# A nanobody against an alphaproteobacterial solute-binding protein

The target is a solute-binding protein family 3/N-terminal domain-containing protein from Alphaproteobacteria.

Target sequence: MIPEGPIVFAYLDEPPFCWPAAGGTAQGCDVELVTAALEALGIIEFEQRLTTFAELLPGLASGRWTMTTPLFVTAERQKLVDFSQPVWALADGLLVRSADRERLTGYRAVASTATRLVVVGGQVQEQAGLAAGIAAERVIRVATQEEAVATVRNGDADAYASVAMAHRGYLARQPDDKLAVVTVAADEGSPAAGAFAFGKQHAALRERFDGALTGLIGSLWHRAMMARHGFPAGEY

Starting nanobody, numbered sequentially rather than by an antibody scheme: QVQLQESGGGLVQPGGSLRLSCAASGTPISTLLLGWYRQAPGKERELVASISLSDKTKYAESVEGRFTISRDNVKNTLYLQMNSLKPEDTAMYYCRDKFRNSWGQGTQVTVSS

Backbone model:
């Protein structure tokens, strides 16, 4: 059963996935995909709300929003929310100062040096760093991508862990040749699947949304759209 | 960048017909998520008709059965065929790409006796 009220889509400022744009309409590859999928269901209008990563799951639980931009699927999160089918699988990367790009090649390189990792609190990369042996006192937590990048730029941290494409998206929007992206090798973590998350009370909507996604993911339109946002073929 | 240019508006009598065109440039129209919107004086813009990537269409209740949205990928143009026009259809008509939130400049339709 489709909700009686407007669908509310929560998103983050994290290019190339999503960001707020002039005119109040969100943009990004995840926004285009959700818009196309909802249109295929005959849902022409939906509300878009900018938020932070920490608020995504609480907002689903409280009913502040119907669905969110994709999150990494984890067993713990599956207990709390209803995930769509996966829409991408992406490798981690480190954003580092350019001088460090050959030394800070992954989580183990950070762990084996006297360097500091910054993460957006609650994202899966926090635990990836700790599991690789980075001491807890060398992990800095911030609320947003912009804060994390600033922390590397100003020298308070040495590496920012996220998905590599988030780093590339940031630098495409705000070029800075003093920063570099290092893709983390698969032996330090396989690419994880990302999927849209729904409040569990919206399982019927999620099921229909999956039907729409099946017709969209992998299509010529989808591949062209992802390429336009900088995703190499076969790497999502 | 995507540019959208509407045409085909004008003055028409009640019961008459018009065909609006929206020419797209900068990208193939098949990559856009397009719709027609209108704004009457003193009112907010409202959706008139939309067409999905798979050519599924949707219409406002006030125009259903009278208006037909379509697109021509060869001419890179979106159309709105408007039949049985009423004075209430008087408005500025806009086409929009929902992916980029890009709007045309609009074309005026005036239905008066």
């Amino acid at each position: 059963m489709i909700p009686e009220g407007p669908i509310v889509f929560a998103y983050l400022d994290e290019p190339p996935f999503c960001w707020p744009a002039a005119g109040g309409t969100a943009q990004g590859c995840d926004v285009e995909l959700v818009t196309a999928a909802l249109e295929a269901l005959g849902i022409i209008e939906f509300e878009q709300r900018l938020t932070t990563f920490a608020e995504l799951l609480p907002g689903l639980a409280s009913g502040r929003w119907t669905m969110t931009t994709p999150l990494f699927v984890t067993a713990e999160r599956q207990k709390l929310v209803d995930f769509s089918q996966p829409v991408w699988a992406l490798a981690d990367g480190l954003l580092v100062r350019s001088a460090d790009r050959e030394r800070l090649t992954g989580y183990r390189a950070v762990a084996s040096t006297a360097t500091r990792l910054v993460v957006v609190g609650g994202q899966v990369q926090e635990q990836a760093g700790l599991a690789a042996g980075i001491a807890a006192e060398r992990v800095i937590r911030v609320a947003t991508q912009e804060e994390a990048v600033a922390t590397v730029r100003n020298g308070d941290a040495d590496a920012y862990a996220s998905v590599a494409m988030a780093h590339r998206g940031y630098l495409a929007r705000q070029p800075d040749d003093k920063l570099a992206v290092v893709t983390v090798a698969a032996d330090e973590g396989s690419p994880a699947a990302g999927a849209f998350a729904f409040g569990k009370q919206h399982a019927a909507l999620r099921e229909r949304f999956d039907g729409a996604l099946t017709g969209l993911i992998g299509s010529l339109w989808h591949r062209a759209m992802m390429a336009r946002h900088g995703f190499p073929a076969g790497e999502y | 960048q995507v540019q959208l240019q509407e045409s085909g508006g004008g003055l028409v009598q009640p019961g008459g017909s018009l065909r609006l065109s929206c020419a797209a440039s900068g990208t193939p129209i098949s990559t856009l998520l397009l719709g027609w919107y209108r704004q009457a004086p003193g009112k907010e813009r409202e959706l008139v008709a939309s067409i999905s990537l798979s050519d599924k269409t949707k219409y406002a209740e006030s125009v259903e059965g009278r208006f037909t949205i379509s697109r021509d990928n060869v001419k890179n143009t979106l159309y709105l065929q408007m039949n049985s026009l009423k004075p209430e259809d008087t408005a500025m008509y806009y086409c929009r790409d929902k992916f980029r939130n890009s709007w045309g400049q609009g074309t005026q339709v005036t239905v008066s006796s």

All structures and effects on binding described here were predicted by computer, not measured.

## The CDR2 and CDR3 contacts

Trial 1 made the change L53→I in the binder's CDR2, where the leucine lay against target W221. Predicted binding suffered, and the starting nanobody remained the working design. The variant could not be placed reliably on the target. Isoleucine is just as hydrophobic as leucine but branches closer to the backbone, so its shape may have suited the tryptophan less well.

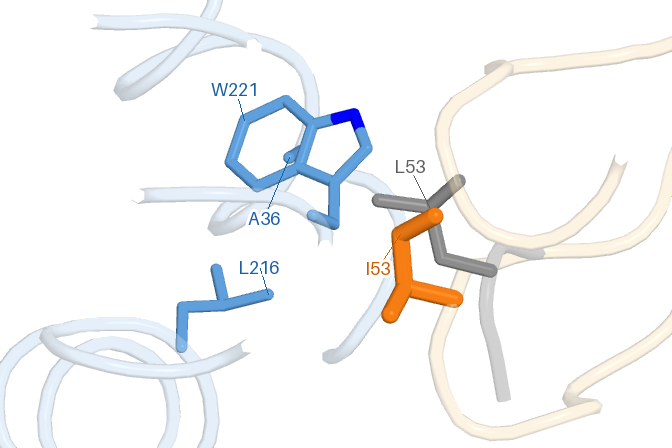
L53→I near target A36, L216 and W221, with the old side chain in gray, the new one in orange and target residues in blue. Here and below, any dashes link polar atoms that lie close in one sampled model; only those that persist from model to model count as bonds in the text.

Trial 2 tried N101→H in CDR3, replacing an asparagine that touched target T25 and formed a hydrogen bond with it. Introduced into the binder, the change severely compromised predicted affinity and was dropped. No dependable complex emerged. This design may have relied on the bond to T25, which a larger ring might not reproduce.

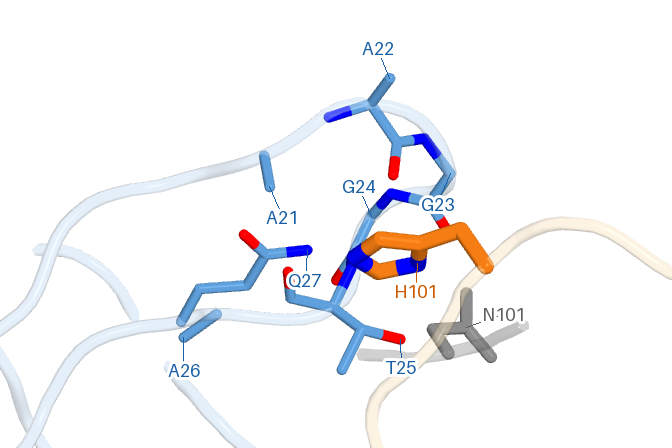
N101→H beside target T25, A26 and Q27, with the variant laid onto the earlier design's pose.

Trial 3 made S50→M in CDR2, where the serine only grazed target E39 and I44. Predicted binding after the change was greatly reduced, and the serine stayed. The methionine's position was uncertain, and the serine's faint contacts do not explain so large a loss.

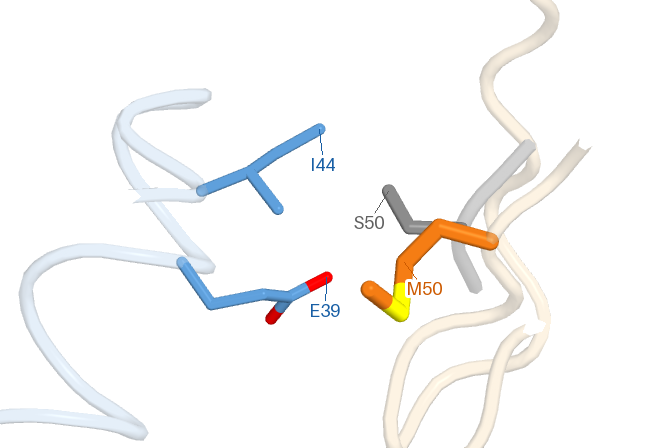
S50→M with target E39 and I44.

Trial 4 tested K98→R in CDR3. The lysine rested against target E39, formed a salt bridge with it and hydrogen-bonded to the backbone of target I44. The change was predicted to make the nanobody bind far worse, so it was discarded. No convincing arrangement was found. Since arginine preserves the positive charge, the site probably also depended on lysine's reach and compact tip.

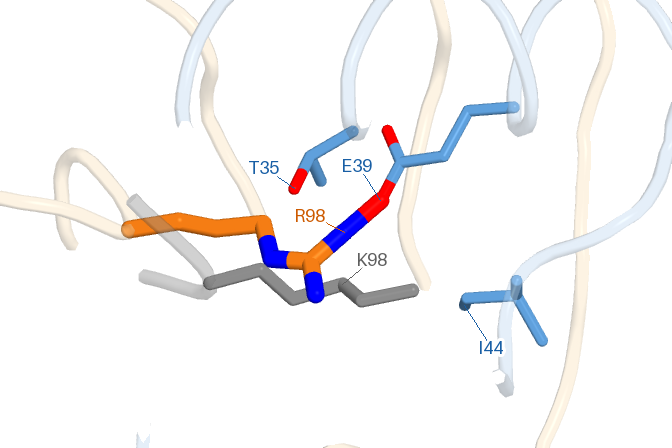
K98→R with target T35, E39 and I44.

Trial 5 combined S50→M and L53→I, replacing the serine near target E39 and I44 and the leucine against target W221. The prediction placed the pair far below the working design. The binding geometry was again unresolved, and neither change made up for the other.

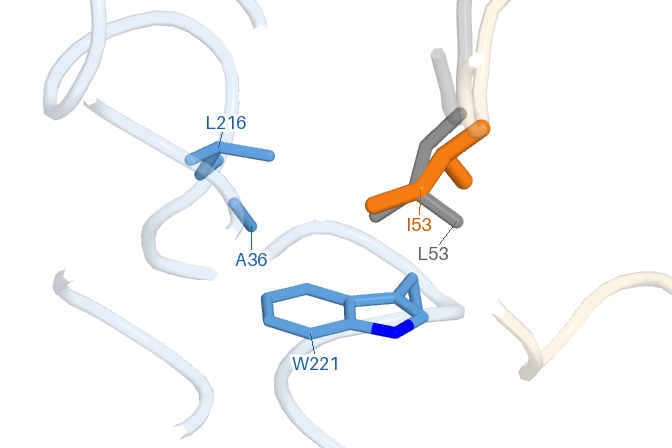
The L53→I change of this pair, with target A36, L216 and W221.

Trial 6 paired L53→I with N101→H, altering the residues that met target W221 and T25. Predicted binding suffered badly, and the starting sequence was retained. The model settled on no clear complex, as with each change separately. Two contacts may have been disturbed at once.

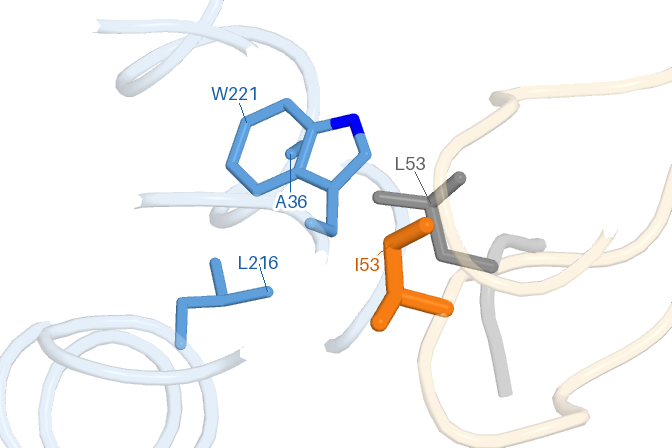
L53→I from this combination, near target A36, L216 and W221.

## Positions 50 and 54 and the target's helices

Trial 7 made S50→M together with S54→L, both in CDR2. Binder S50 only brushed target E39 and I44, while S54 had no consistent partner. Introduced together, the changes improved predicted affinity, and this variant became the working design.

Binder M50 now lay against target E39, and L54 nestled among target A40, A212, G215 and L216, all in helices. Elsewhere, binder T31 gained contact with target L220 and A224, and binder S52 with target E39. Binder L33 lost target T35, framework residue L47 lost target I44, and binder R100 lost its backbone hydrogen bond to target Q27.

Alanine and glycine leave room on a helix surface for a partner's hydrophobic side chain, so L54 plausibly supplied an anchor that serine could not. S50→M alone had fared poorly, which suggests that it needed the leucine, although S54→L was never tested by itself.

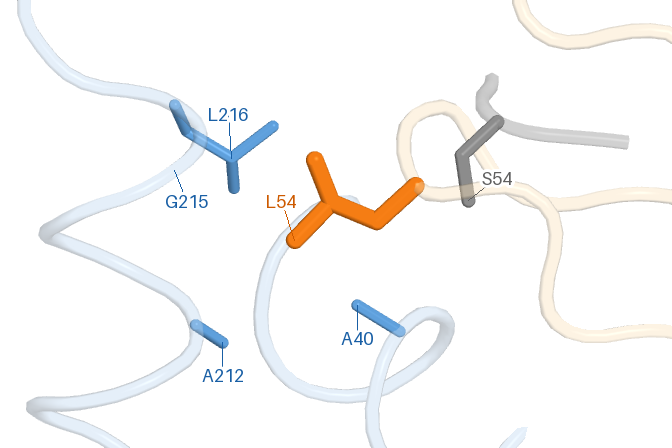
S54→L among target A40, A212, G215 and L216.

## CDR3 near target E39 and Q27

Trial 8 tried K98→F. In the new working design, the lysine touched target T35 and kept its salt bridge to target E39. Predicted binding after the change was sharply reduced, so K98 was kept. The variant had no trustworthy placement. Phenylalanine cannot pair with a carboxylate, and together with the arginine result this suggested a need for both the charge and the shape of lysine.

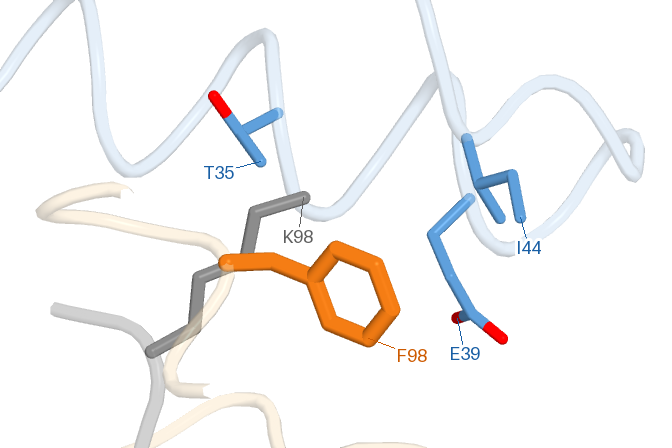
K98→F with target T35, E39 and I44.

Trial 9 returned to N101→H, now in a design where the asparagine had no lasting contact with the target. The change was predicted to make the nanobody bind better, and it joined the working design.

The histidine only skimmed target Q27. However, binder L33 gained target A36 and W221, and binder F99 gained target V31, while binder K58 lost a hydrogen bond to the backbone of target G42. The benefit may therefore have been indirect, through a closer fit of other residues. Unlike in trial 2, there was no bond to T25 to give up, which may be why the same change had the opposite effect.

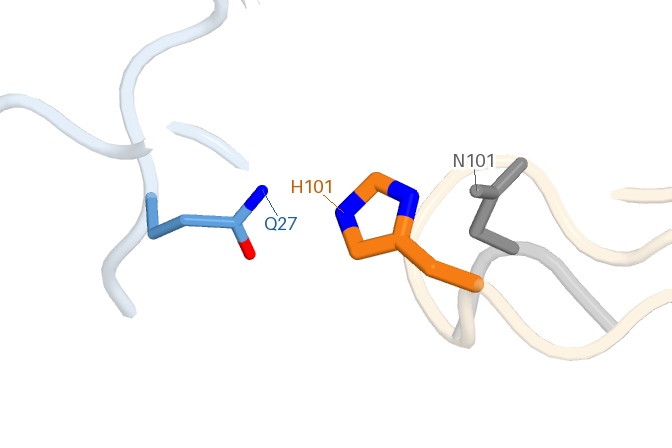
N101→H beside target Q27.

## The faces of CDR1 and CDR2

Trial 10 combined L53→F and L54→V. Binder L53 contacted target L216 and W221, and L54 sat among target A40, A212, G215 and L216. The prediction placed this variant far below the working design, and both leucines stayed. No reliable complex was obtained. Phenylalanine may have been too bulky or valine too short, but the trial could not separate the two.

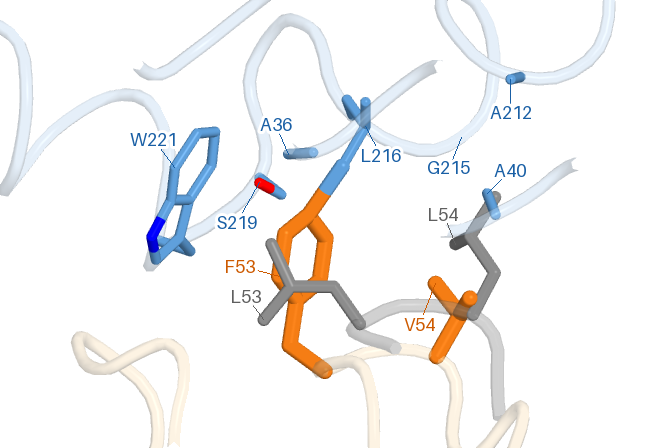
L53→F and L54→V with target residues including A40, A212, G215, L216 and W221.

Trial 11 made P28→H in CDR1 and M50→L in CDR2. The proline touched target L220, and the methionine by now reached both E39 and I44 of the target. Predicted binding was essentially unaffected, and the pair was not adopted. Both replacements kept their predecessors' partners. These positions seemed to allow some variety, with leucine offering a nonpolar surface much like methionine's, though opposing effects could have cancelled.

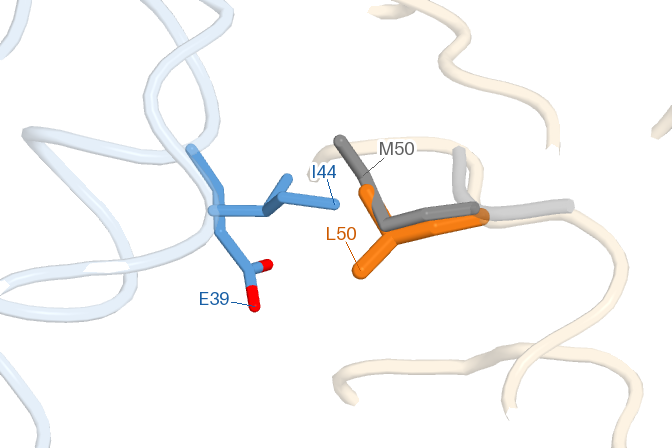
M50→L with target E39 and I44.

Trial 12 tested S30→N in CDR1, where the serine made only glancing contact with target L220 and W221. Introduced into the binder, the change roughly conserved predicted affinity, and the working design stayed as it was. Asparagine touched the same residues just as lightly, so this position probably contributed little with either small polar side chain.

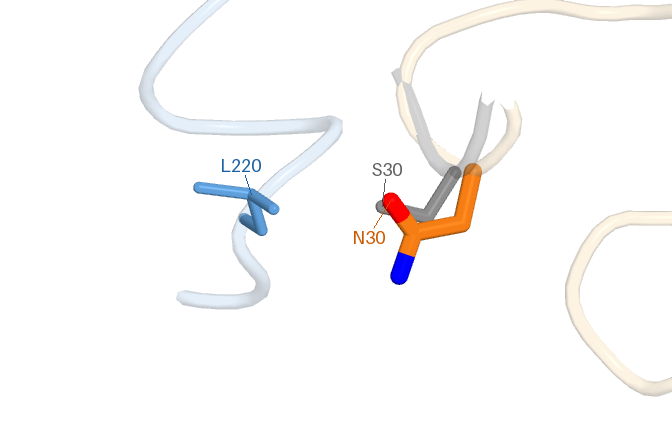
S30→N near target L220.

Trial 13 paired L33→A in CDR1 with K56→M in CDR2. The leucine lay against target A36 and W221, and the lysine against target A40 and G42. Predicted binding after the two changes was greatly reduced, and neither was kept.

Binder A33 no longer reached the target consistently, and M56 retained only A40. Binder F99 also lost target V31, although K98 pressed closer to target E39. Shortening the leucine probably left a hydrophobic gap, but removing the lysine may have mattered too.

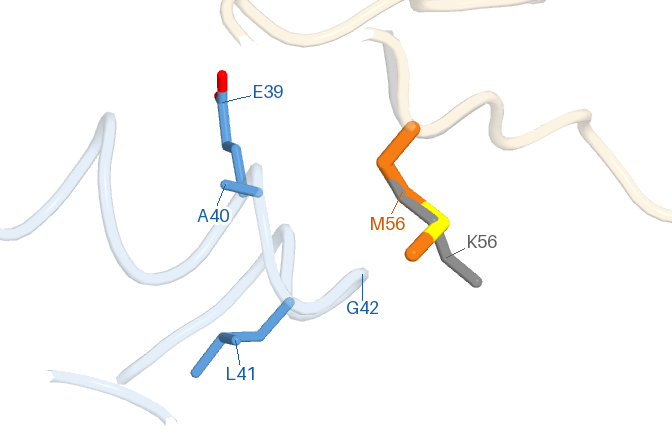
K56→M with target E39, A40, L41 and G42.

Trial 14 made the reversion M50→S, removing the methionine that lay across target E39 and I44. It was predicted to make the nanobody bind worse, so M50 stayed.

The serine only brushed I44. Binder L33 lost target W221 and binder F99 lost target V31, while K98 again moved against target E39. This isolated a benefit of methionine in the working design, in contrast to trial 3. A larger nonpolar residue here apparently helped once the surrounding interface, probably L54 above all, could support it.

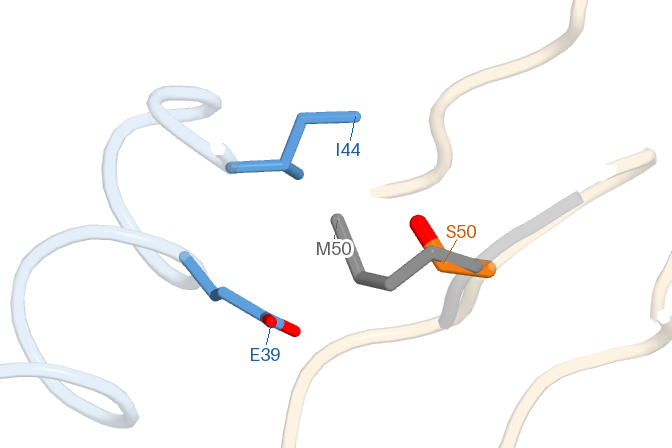
M50→S with target E39 and I44.

Trial 15 tried L33→V with K56→V, again replacing the leucine against target A36 and W221 and the lysine against target A40 and G42. The prediction placed the pair far below the working design, which was retained.

Binder V33 kept W221 but lost A36, and V56 kept A40 but lost G42. Binder F99 and K98 shifted their contacts as in trial 13. Both trials suggested that side-chain reach mattered, though neither showed which position mattered more.

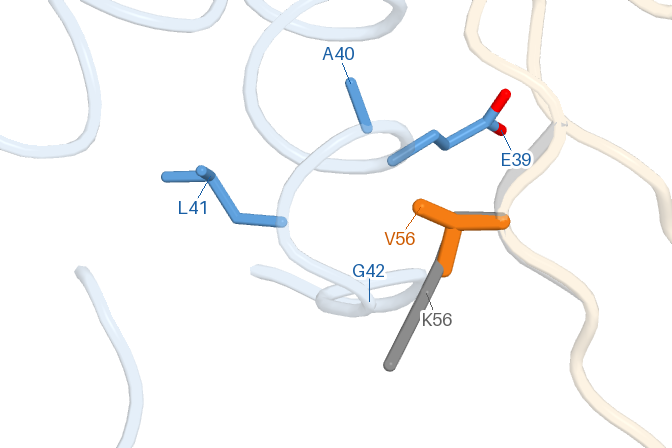
K56→V with target E39, A40, L41 and G42.

## CDR1 and CDR3 along the helices

Trial 16 combined T31→V and F99→L. Binder T31 touched target L220 and A224, and binder F99 spread over target V31, E32 and T35. Predicted binding suffered heavily, and both changes were dropped. The variant's position on the target was left uncertain. Losing the broad aromatic ring, the threonine hydroxyl or both could have been responsible.

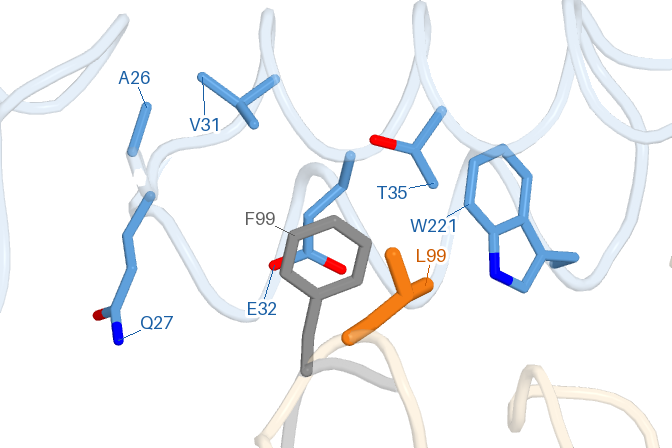
F99→L with target residues including V31, E32 and T35.

Trial 17 paired S30→N with R100→V. Binder S30 lightly touched target L220 and W221, while binder R100 lay against target R228, bringing two positive charges close together. Introduced into the binder, the pair improved predicted affinity and was carried forward.

Binder N30 remained a marginal contact, and V100 still touched R228 but without a charge. Since S30→N alone had made little difference in trial 12, the gain most likely came from R100→V relieving the repulsion.

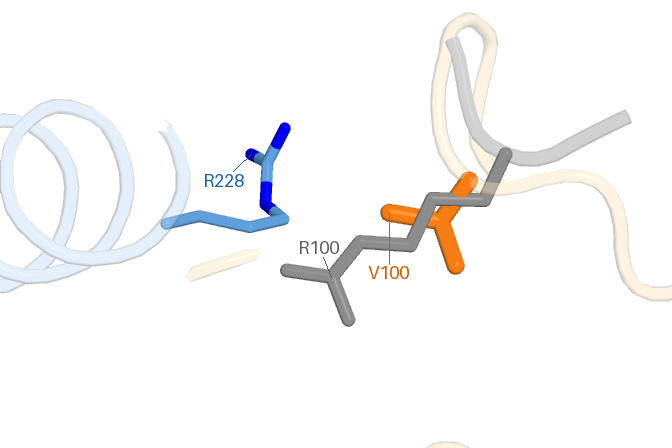
R100→V beside target R228.

## The whole interface

The best design overall came from trial 17 and carried S30→N, S50→M, S54→L, R100→V and N101→H. It was predicted to bind far better than the starting nanobody, with a confidently modelled interface.

Final sequence: QVQLQESGGGLVQPGGSLRLSCAASGTPINTLLLGWYRQAPGKERELVAMISLLDKTKYAESVEGRFTISRDNVKNTLYLQMNSLKPEDTAMYYCRDKFVHSWGQGTQVTVSS

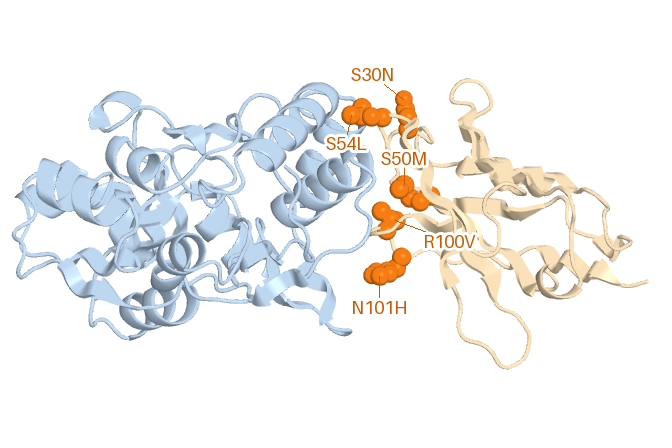
The final complex, with the target in pale blue, the binder in pale orange and side chains that differ from the start as orange spheres.

The predictions favor a binder that covers this target's helices with well-fitted hydrophobic side chains. Binder L54 sits among target A40, A212, G215 and L216, while binder L53 and L33 meet target W221. With these in place, methionine or perhaps leucine at binder position 50 suits target E39 and I44. Binder F99 covers target V31, E32 and T35, and binder T31 and K56 extend the contact to target A224 and G42, respectively. The evidence for positions 31, 33, 54, 56 and 99 comes only from paired changes.

For charge, the predictions favor lysine at binder position 98, paired with target E39, and an uncharged residue such as valine at 100, opposite target R228. Histidine at 101 is favored only in the remodelled interface, and positions 28 and 30 appear more tolerant. The predictions argue against shortening or reshaping the central hydrophobic residues, replacing K98 even with arginine, and setting a positive charge beside R228. They also caution against assuming that a change will act the same way once the rest of the interface has shifted.